The target is a bacterial protein containing a pyruvate/ketoisovalerate oxidoreductase catalytic domain, and the binder is a 67-residue minibinder.

Target sequence: MEQQKNAKAKTMQVLIAGFGGQGVLFAGKFLAYLGMIGERQVSWLPSYGPEMRGGTANCSVILSSAPIGSPIVSAPDCLIAMNLPSFQKYQSQVKSGGVIVLDSSLIFNQPERGDLTVCSVPATQLAKDSGLEGLGNMILLGKFLRVCLPEQESAIGSALKKVVPAKKEHLMDANLRAISLGWNA

Starting design: EIKVAETFEEFKKYLEEGETPAIPPPLGPEVYAYLRKKGYSQEEAIEIMDESYKLYEEYLEEKLKEQ

The starting design meets the target through its second and third helices. From helix 2, P25 and P26 rest on target Y48 and E51, P29 lies against target L45, P71 and I72, and Y32 hydrogen-bonds to the target backbone at V42. From helix 3, Q42 hydrogen-bonds to the target backbone, I46 packs against target M36 and W44, and Y53 covers target W44, P46 and Y48. Binder E43 forms a salt bridge with target K162, as E47 and D50 do with target K29.

All statements about binding rest on a predicted score for the interface, so structures and outcomes alike are computed, not measured. Replacements are always in the binder.

## Variant 1

Y32I is predicted to improve binding greatly. The tyrosine's hydrogen bond to the target backbone at V42 gives way to isoleucine packing against target L45 and P71, and binder M49 gains contact with target W44. A compact hydrophobic side chain probably suits this nonpolar patch better than a long ring with a polar tip. Y32I is carried forward.

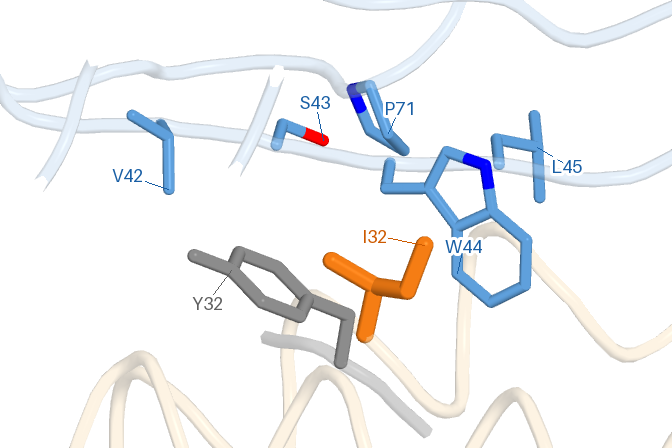
Y32I near target V42, L45 and P71, with the old side chain gray, the new one orange and target residues blue. Dashes in these pictures mark polar contacts in a single prediction; only those that persist from model to model count as bonds in the text.

## Variant 2

With P26E+E57L, predicted affinity increases over variant 1. Position 26 now has no stable target contact as either residue. Leucine at 57 gives up the glutamate's hydrogen bond to target Y48 but still packs against target Y48 and M52, which may prefer an uncharged neighbor. Binder I23 gains a backbone hydrogen bond to target Y48, and binder Y53 packs against target W44. Neither replacement can be credited alone, and both are kept.

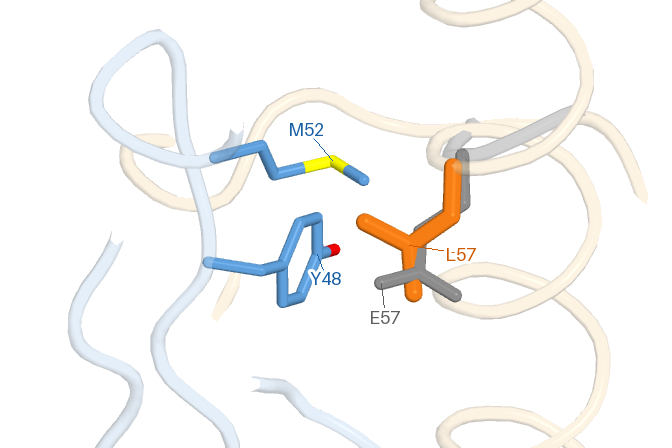
E57L beside target Y48 and M52.

## Variant 3

F11E+P29K is far less likely to bind than variant 2, by the model, which cannot place it reliably on the target. The proline lay against target L45 and I72, an unpromising setting for a charge. Binder F11, in helix 1, had no lasting target contact, so any harm there would probably come through the binder's fold. Both replacements are dropped.

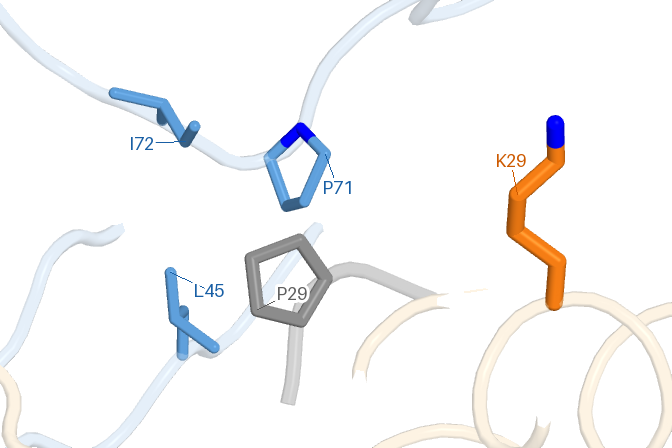
P29K, overlaid on the earlier pose, near target L45, P71 and I72.

## Variant 4

P29K alone is inferior to variant 2 by the score. Lysine reaches target P71 but loses the proline's contacts with target L45 and I72, suggesting that the small, rigid ring fits this patch better. The milder decline implies that F11E added to the damage in variant 3. Proline stays.

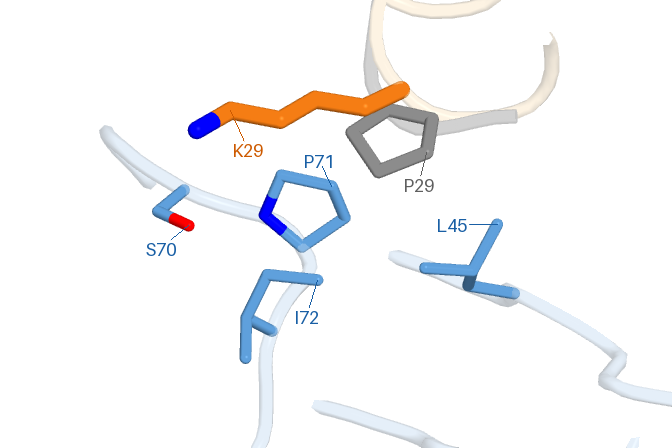
P29K among target L45, S70, P71 and I72.

## Variant 5

A45I+S52M is predicted to improve binding over variant 2. Neither helix 3 position holds a steady contact with the target before or after, and binder L57 loses its packing against target M52, so the contacts do not explain the gain. The larger hydrophobic side chains may support the binder's own fold. With both retained, this becomes the best design so far.

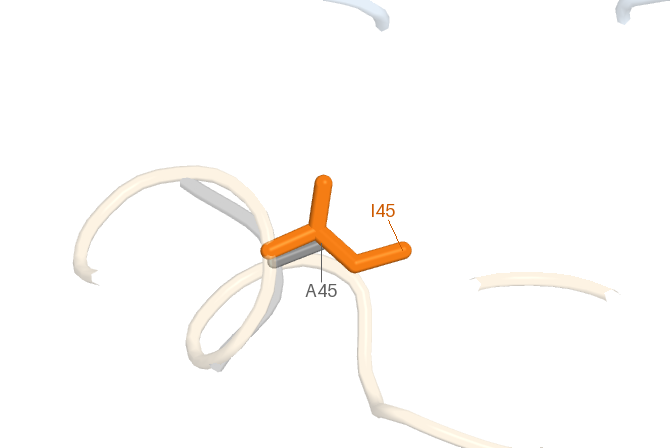
A45I, with no target residue close enough to be drawn.

## Variant 6

Predicted affinity decreases sharply with E43D+L64V. The glutamate packed against target Y33 and formed a salt bridge with target K162, whereas aspartate, one carbon shorter, scarcely reaches either. Binder I23 also loses its hydrogen bond to target Y48, while position 64 stays off the interface. Lost reach is a plausible cause, although L64V may contribute. Variant 5 remains the best design so far.

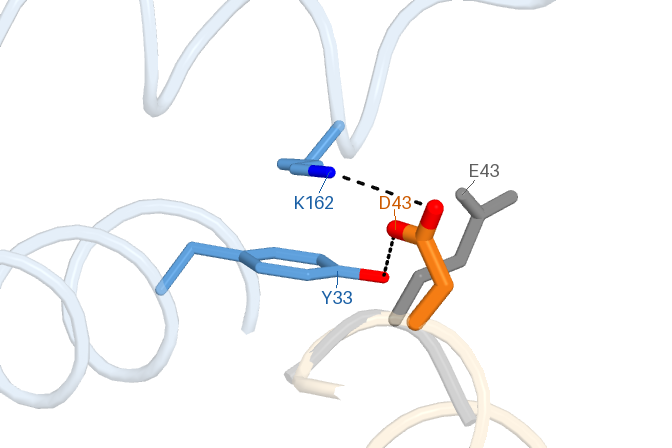
E43D near target Y33 and K162, with the old binder overlaid on the new pose.

## Variant 7

P25D+Q42L is far inferior to variant 5 by the score and yields no dependable pose. Aspartate introduces a charge where proline rested on target Y48. Leucine cannot reproduce the glutamine's side-chain hydrogen bonding to the target backbone at V42. Either could be responsible, and neither is kept.

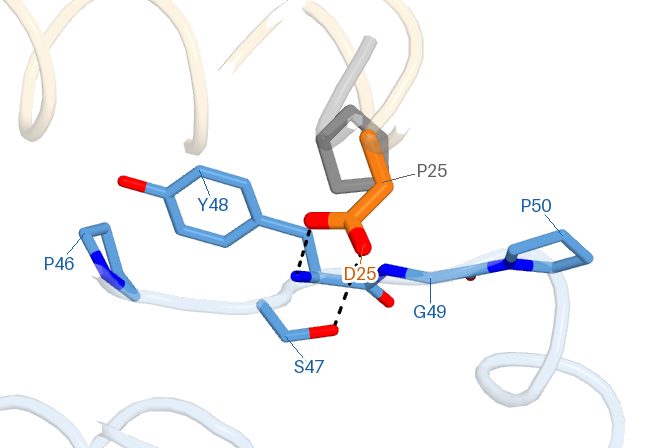
P25D beside target residues P46 to P50.

## Variant 8

Q42F+E43F is predicted to impair binding severely relative to variant 5, and the binder adopts a different pose. Phenylalanine at 42 leaves target Q41 and V42 to pack against target Y33, M36, K162 and V163. Phenylalanine at 43 only grazes target K162, with no salt bridge. The added hydrophobic surface apparently cannot replace the polar contacts that position helix 3, and the pair is discarded.

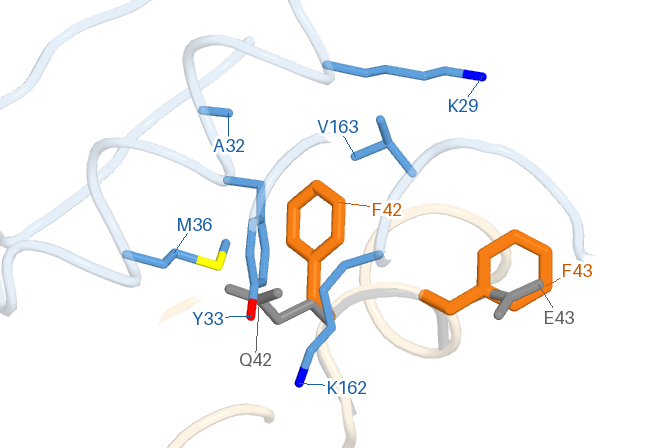
Q42F+E43F near target Y33, M36, K162 and V163, with the old binder overlaid on the new pose.

## Variant 9

The model rates P29M+Y53F less likely to bind than variant 5. Methionine keeps target P71 and I72 but, like lysine earlier, loses target L45. Phenylalanine at 53 stays on target Y48 while exchanging target L25 and W44 for P46, and the hydrogen bond from binder I23 disappears. Both replacements are nonpolar, so fit may matter beyond hydrophobicity. Neither is adopted.

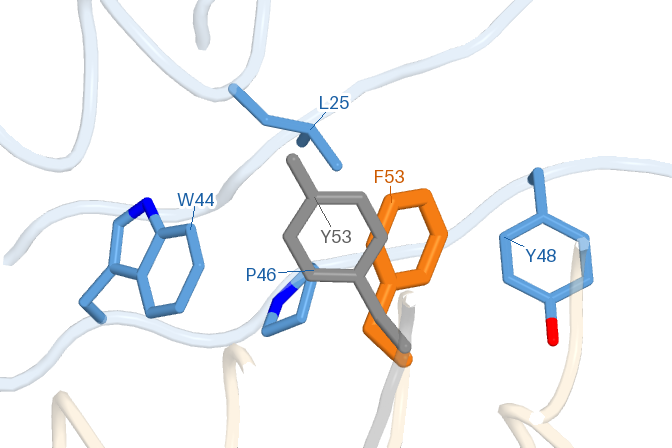
Y53F among target L25, W44, P46 and Y48.

## Variant 10

With P24M+D50Y, predicted affinity falls far below that of variant 5. Tyrosine still packs against target K29 and W44 but cannot form the aspartate's salt bridge to that lysine. Methionine at 24 loses the proline's faint contact with target Y48 and may loosen the loop. Binder Q42 and Y53 also lose packing against target Q41 and W44, respectively. The two effects cannot be separated, and the pair is set aside.

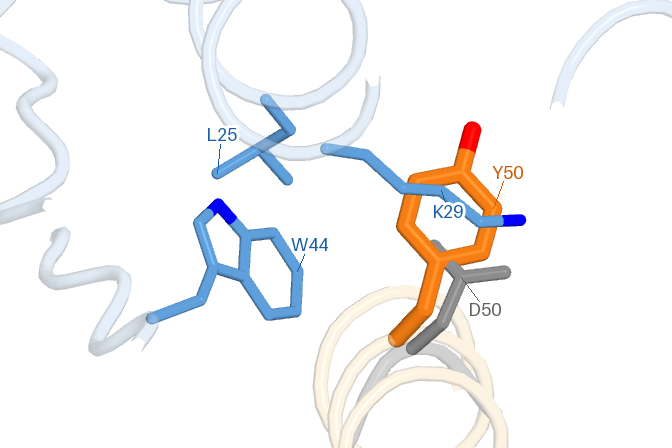
D50Y beside target L25, K29 and W44.

## Variant 11

E47K is predicted to impair binding compared with variant 5. The glutamate formed a salt bridge with target K29 and a hydrogen bond with target Y33, whereas lysine merely brushes Y33. Binder K54 now also lies near target K29, and binder P29 and Q42 lose some packing. The charge reversal probably replaces attraction with repulsion, so glutamate is retained.

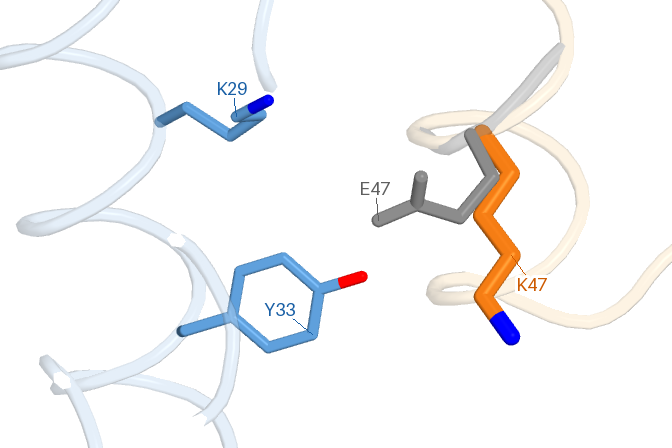
E47K near target K29 and Y33.

## Variant 12

By the score, Q42I is much inferior to variant 5. Isoleucine lacks the hydrogen bond to the target backbone at V42 and packs instead against target Y33, M36 and I37. The pose shifts, moving binder P29 from target L45 and I72 to target S43 and I68. This single replacement suggests that the glutamine helps hold the whole binder in register, and it is not kept.

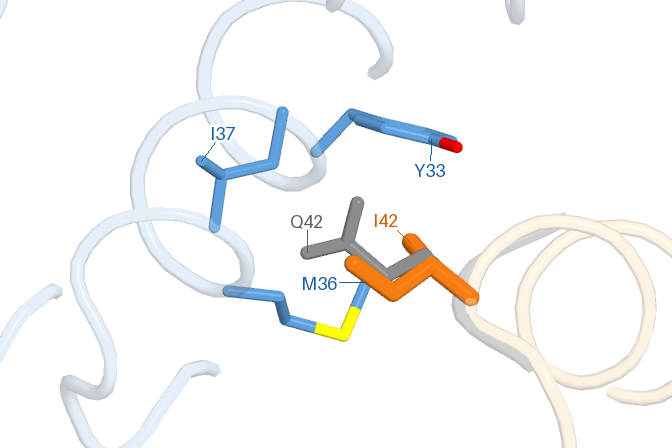
Q42I near target Y33, M36 and I37, with the old binder overlaid on the new pose.

## Variant 13

P25V brings a large decrease in predicted affinity from variant 5. Valine still packs against target Y48, but binder I23 loses its hydrogen bond to that residue, and binder M49 and D50 lose packing against target W44 and K29, respectively. Proline's constrained backbone may therefore shape the junction between the loop and helix 2. It stays in place.

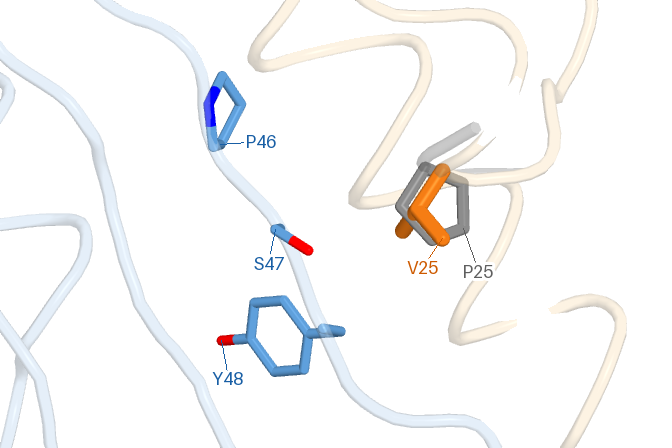
P25V beside target P46, S47 and Y48.

## Variant 14

I46Q makes the design far less likely to bind than variant 5, by the model, and no trustworthy pose emerges. The isoleucine packed against target K29, M36 and W44 at the center of the interface. Burying a polar amide there is probably costly, and the replacement is dropped.

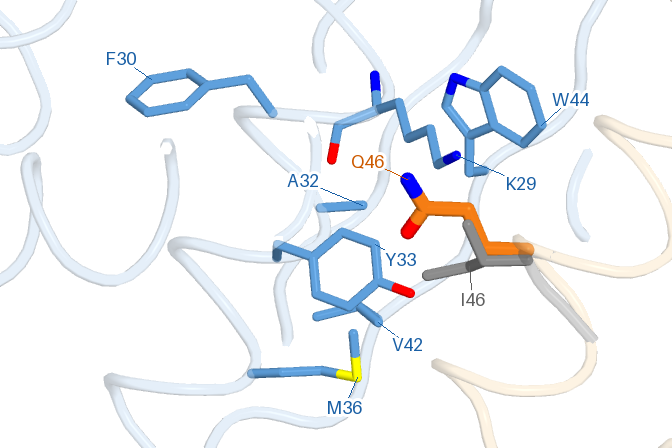
I46Q, overlaid on the earlier pose, among target K29, M36 and W44.

## Variant 15

P29N+I32M is predicted to impair binding greatly against variant 5. Asparagine retains only target P71, whereas methionine keeps the isoleucine's partners, target L45 and P71. Binder R36 trades its hydrogen bonds to target S43 and I68 for one to the V42 backbone, and binder I23 loses its bond to target Y48. Loss of L45 contact again accompanies removal of the proline, though I32M may share responsibility. Both are discarded.

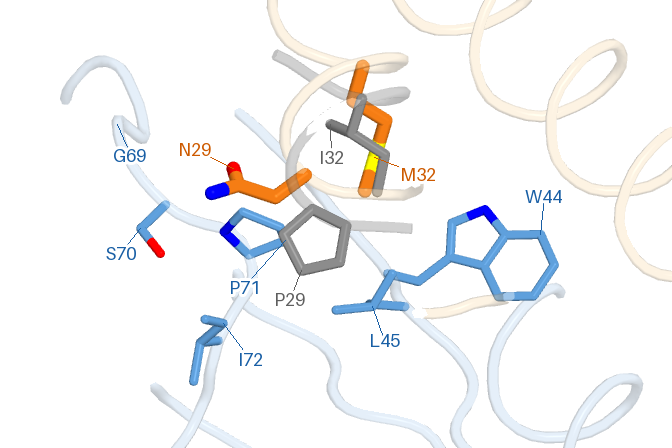
P29N+I32M near target L45, P71 and I72.

## Variant 16

For I46T+E47Y, predicted affinity drops steeply from variant 5, and the model finds no convincing placement. Threonine is smaller and more polar than the isoleucine that met target M36 and W44, and tyrosine lacks the charge that paired with target K29. The result agrees with the earlier single replacements at both positions, and neither is carried forward.

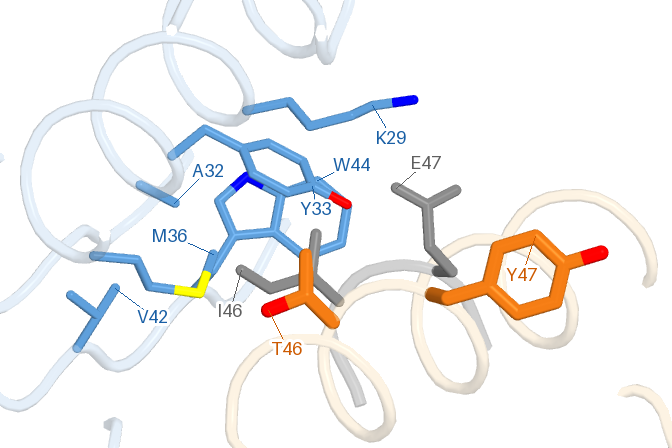
I46T+E47Y near target K29, Y33, M36 and W44.

## Variant 17

Q42R+I46E scores as far inferior to variant 5, again without a reliable pose. Arginine replaces the compact amide that bonded to the target backbone at V42, and glutamate puts a charge where isoleucine packed against target M36 and W44. Both changes plausibly disrupt the fit, and neither is kept.

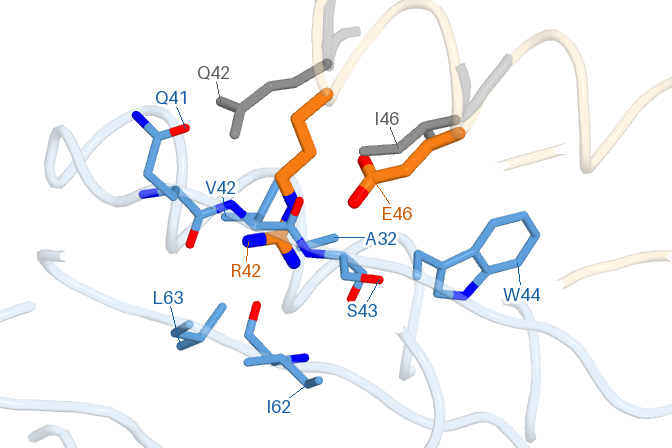
Q42R+I46E, overlaid on the earlier pose, near target Q41, V42 and W44.

## The final design

The best design overall is variant 5, carrying P26E+Y32I+A45I+S52M+E57L. It has a confidently modelled interface and is predicted to bind far better than the starting design.

Final sequence: EIKVAETFEEFKKYLEEGETPAIPPELGPEVIAYLRKKGYSQEEIIEIMDEMYKLYLEYLEEKLKEQ

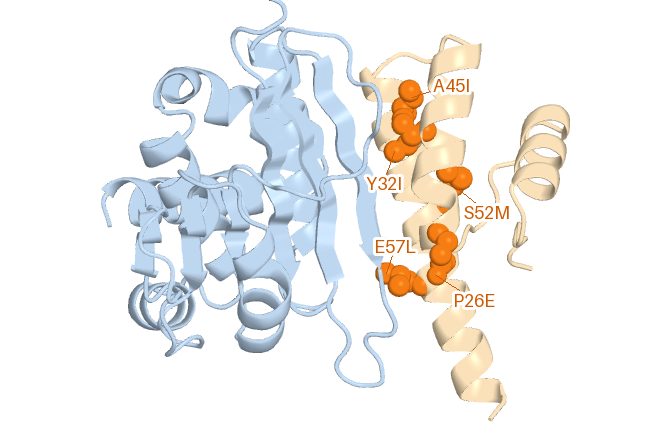
The final complex, with the target pale blue, the binder pale orange and side chains that differ from the start as orange spheres.

The predictions favor a hydrophobic center, with binder I46 against target M36 and W44, flanked by binder M49 and Y53. On helix 2, they favor proline at 29 and isoleucine at 32 against target L45 and P71, and proline at 25 against target Y48, beside the backbone hydrogen bond from binder I23.

Around this center, they favor glutamine at 42 for the target backbone and acidic residues facing the target's lysines: binder E47 and D50 for K29, and binder E43 for K162. The evidence for positions 43, 50 and 53 comes only from paired replacements. The predictions argue against polar or charged residues at 46, hydrophobic substitutes at 42, positive charge near target K29, and replacing the prolines at 25 and 29.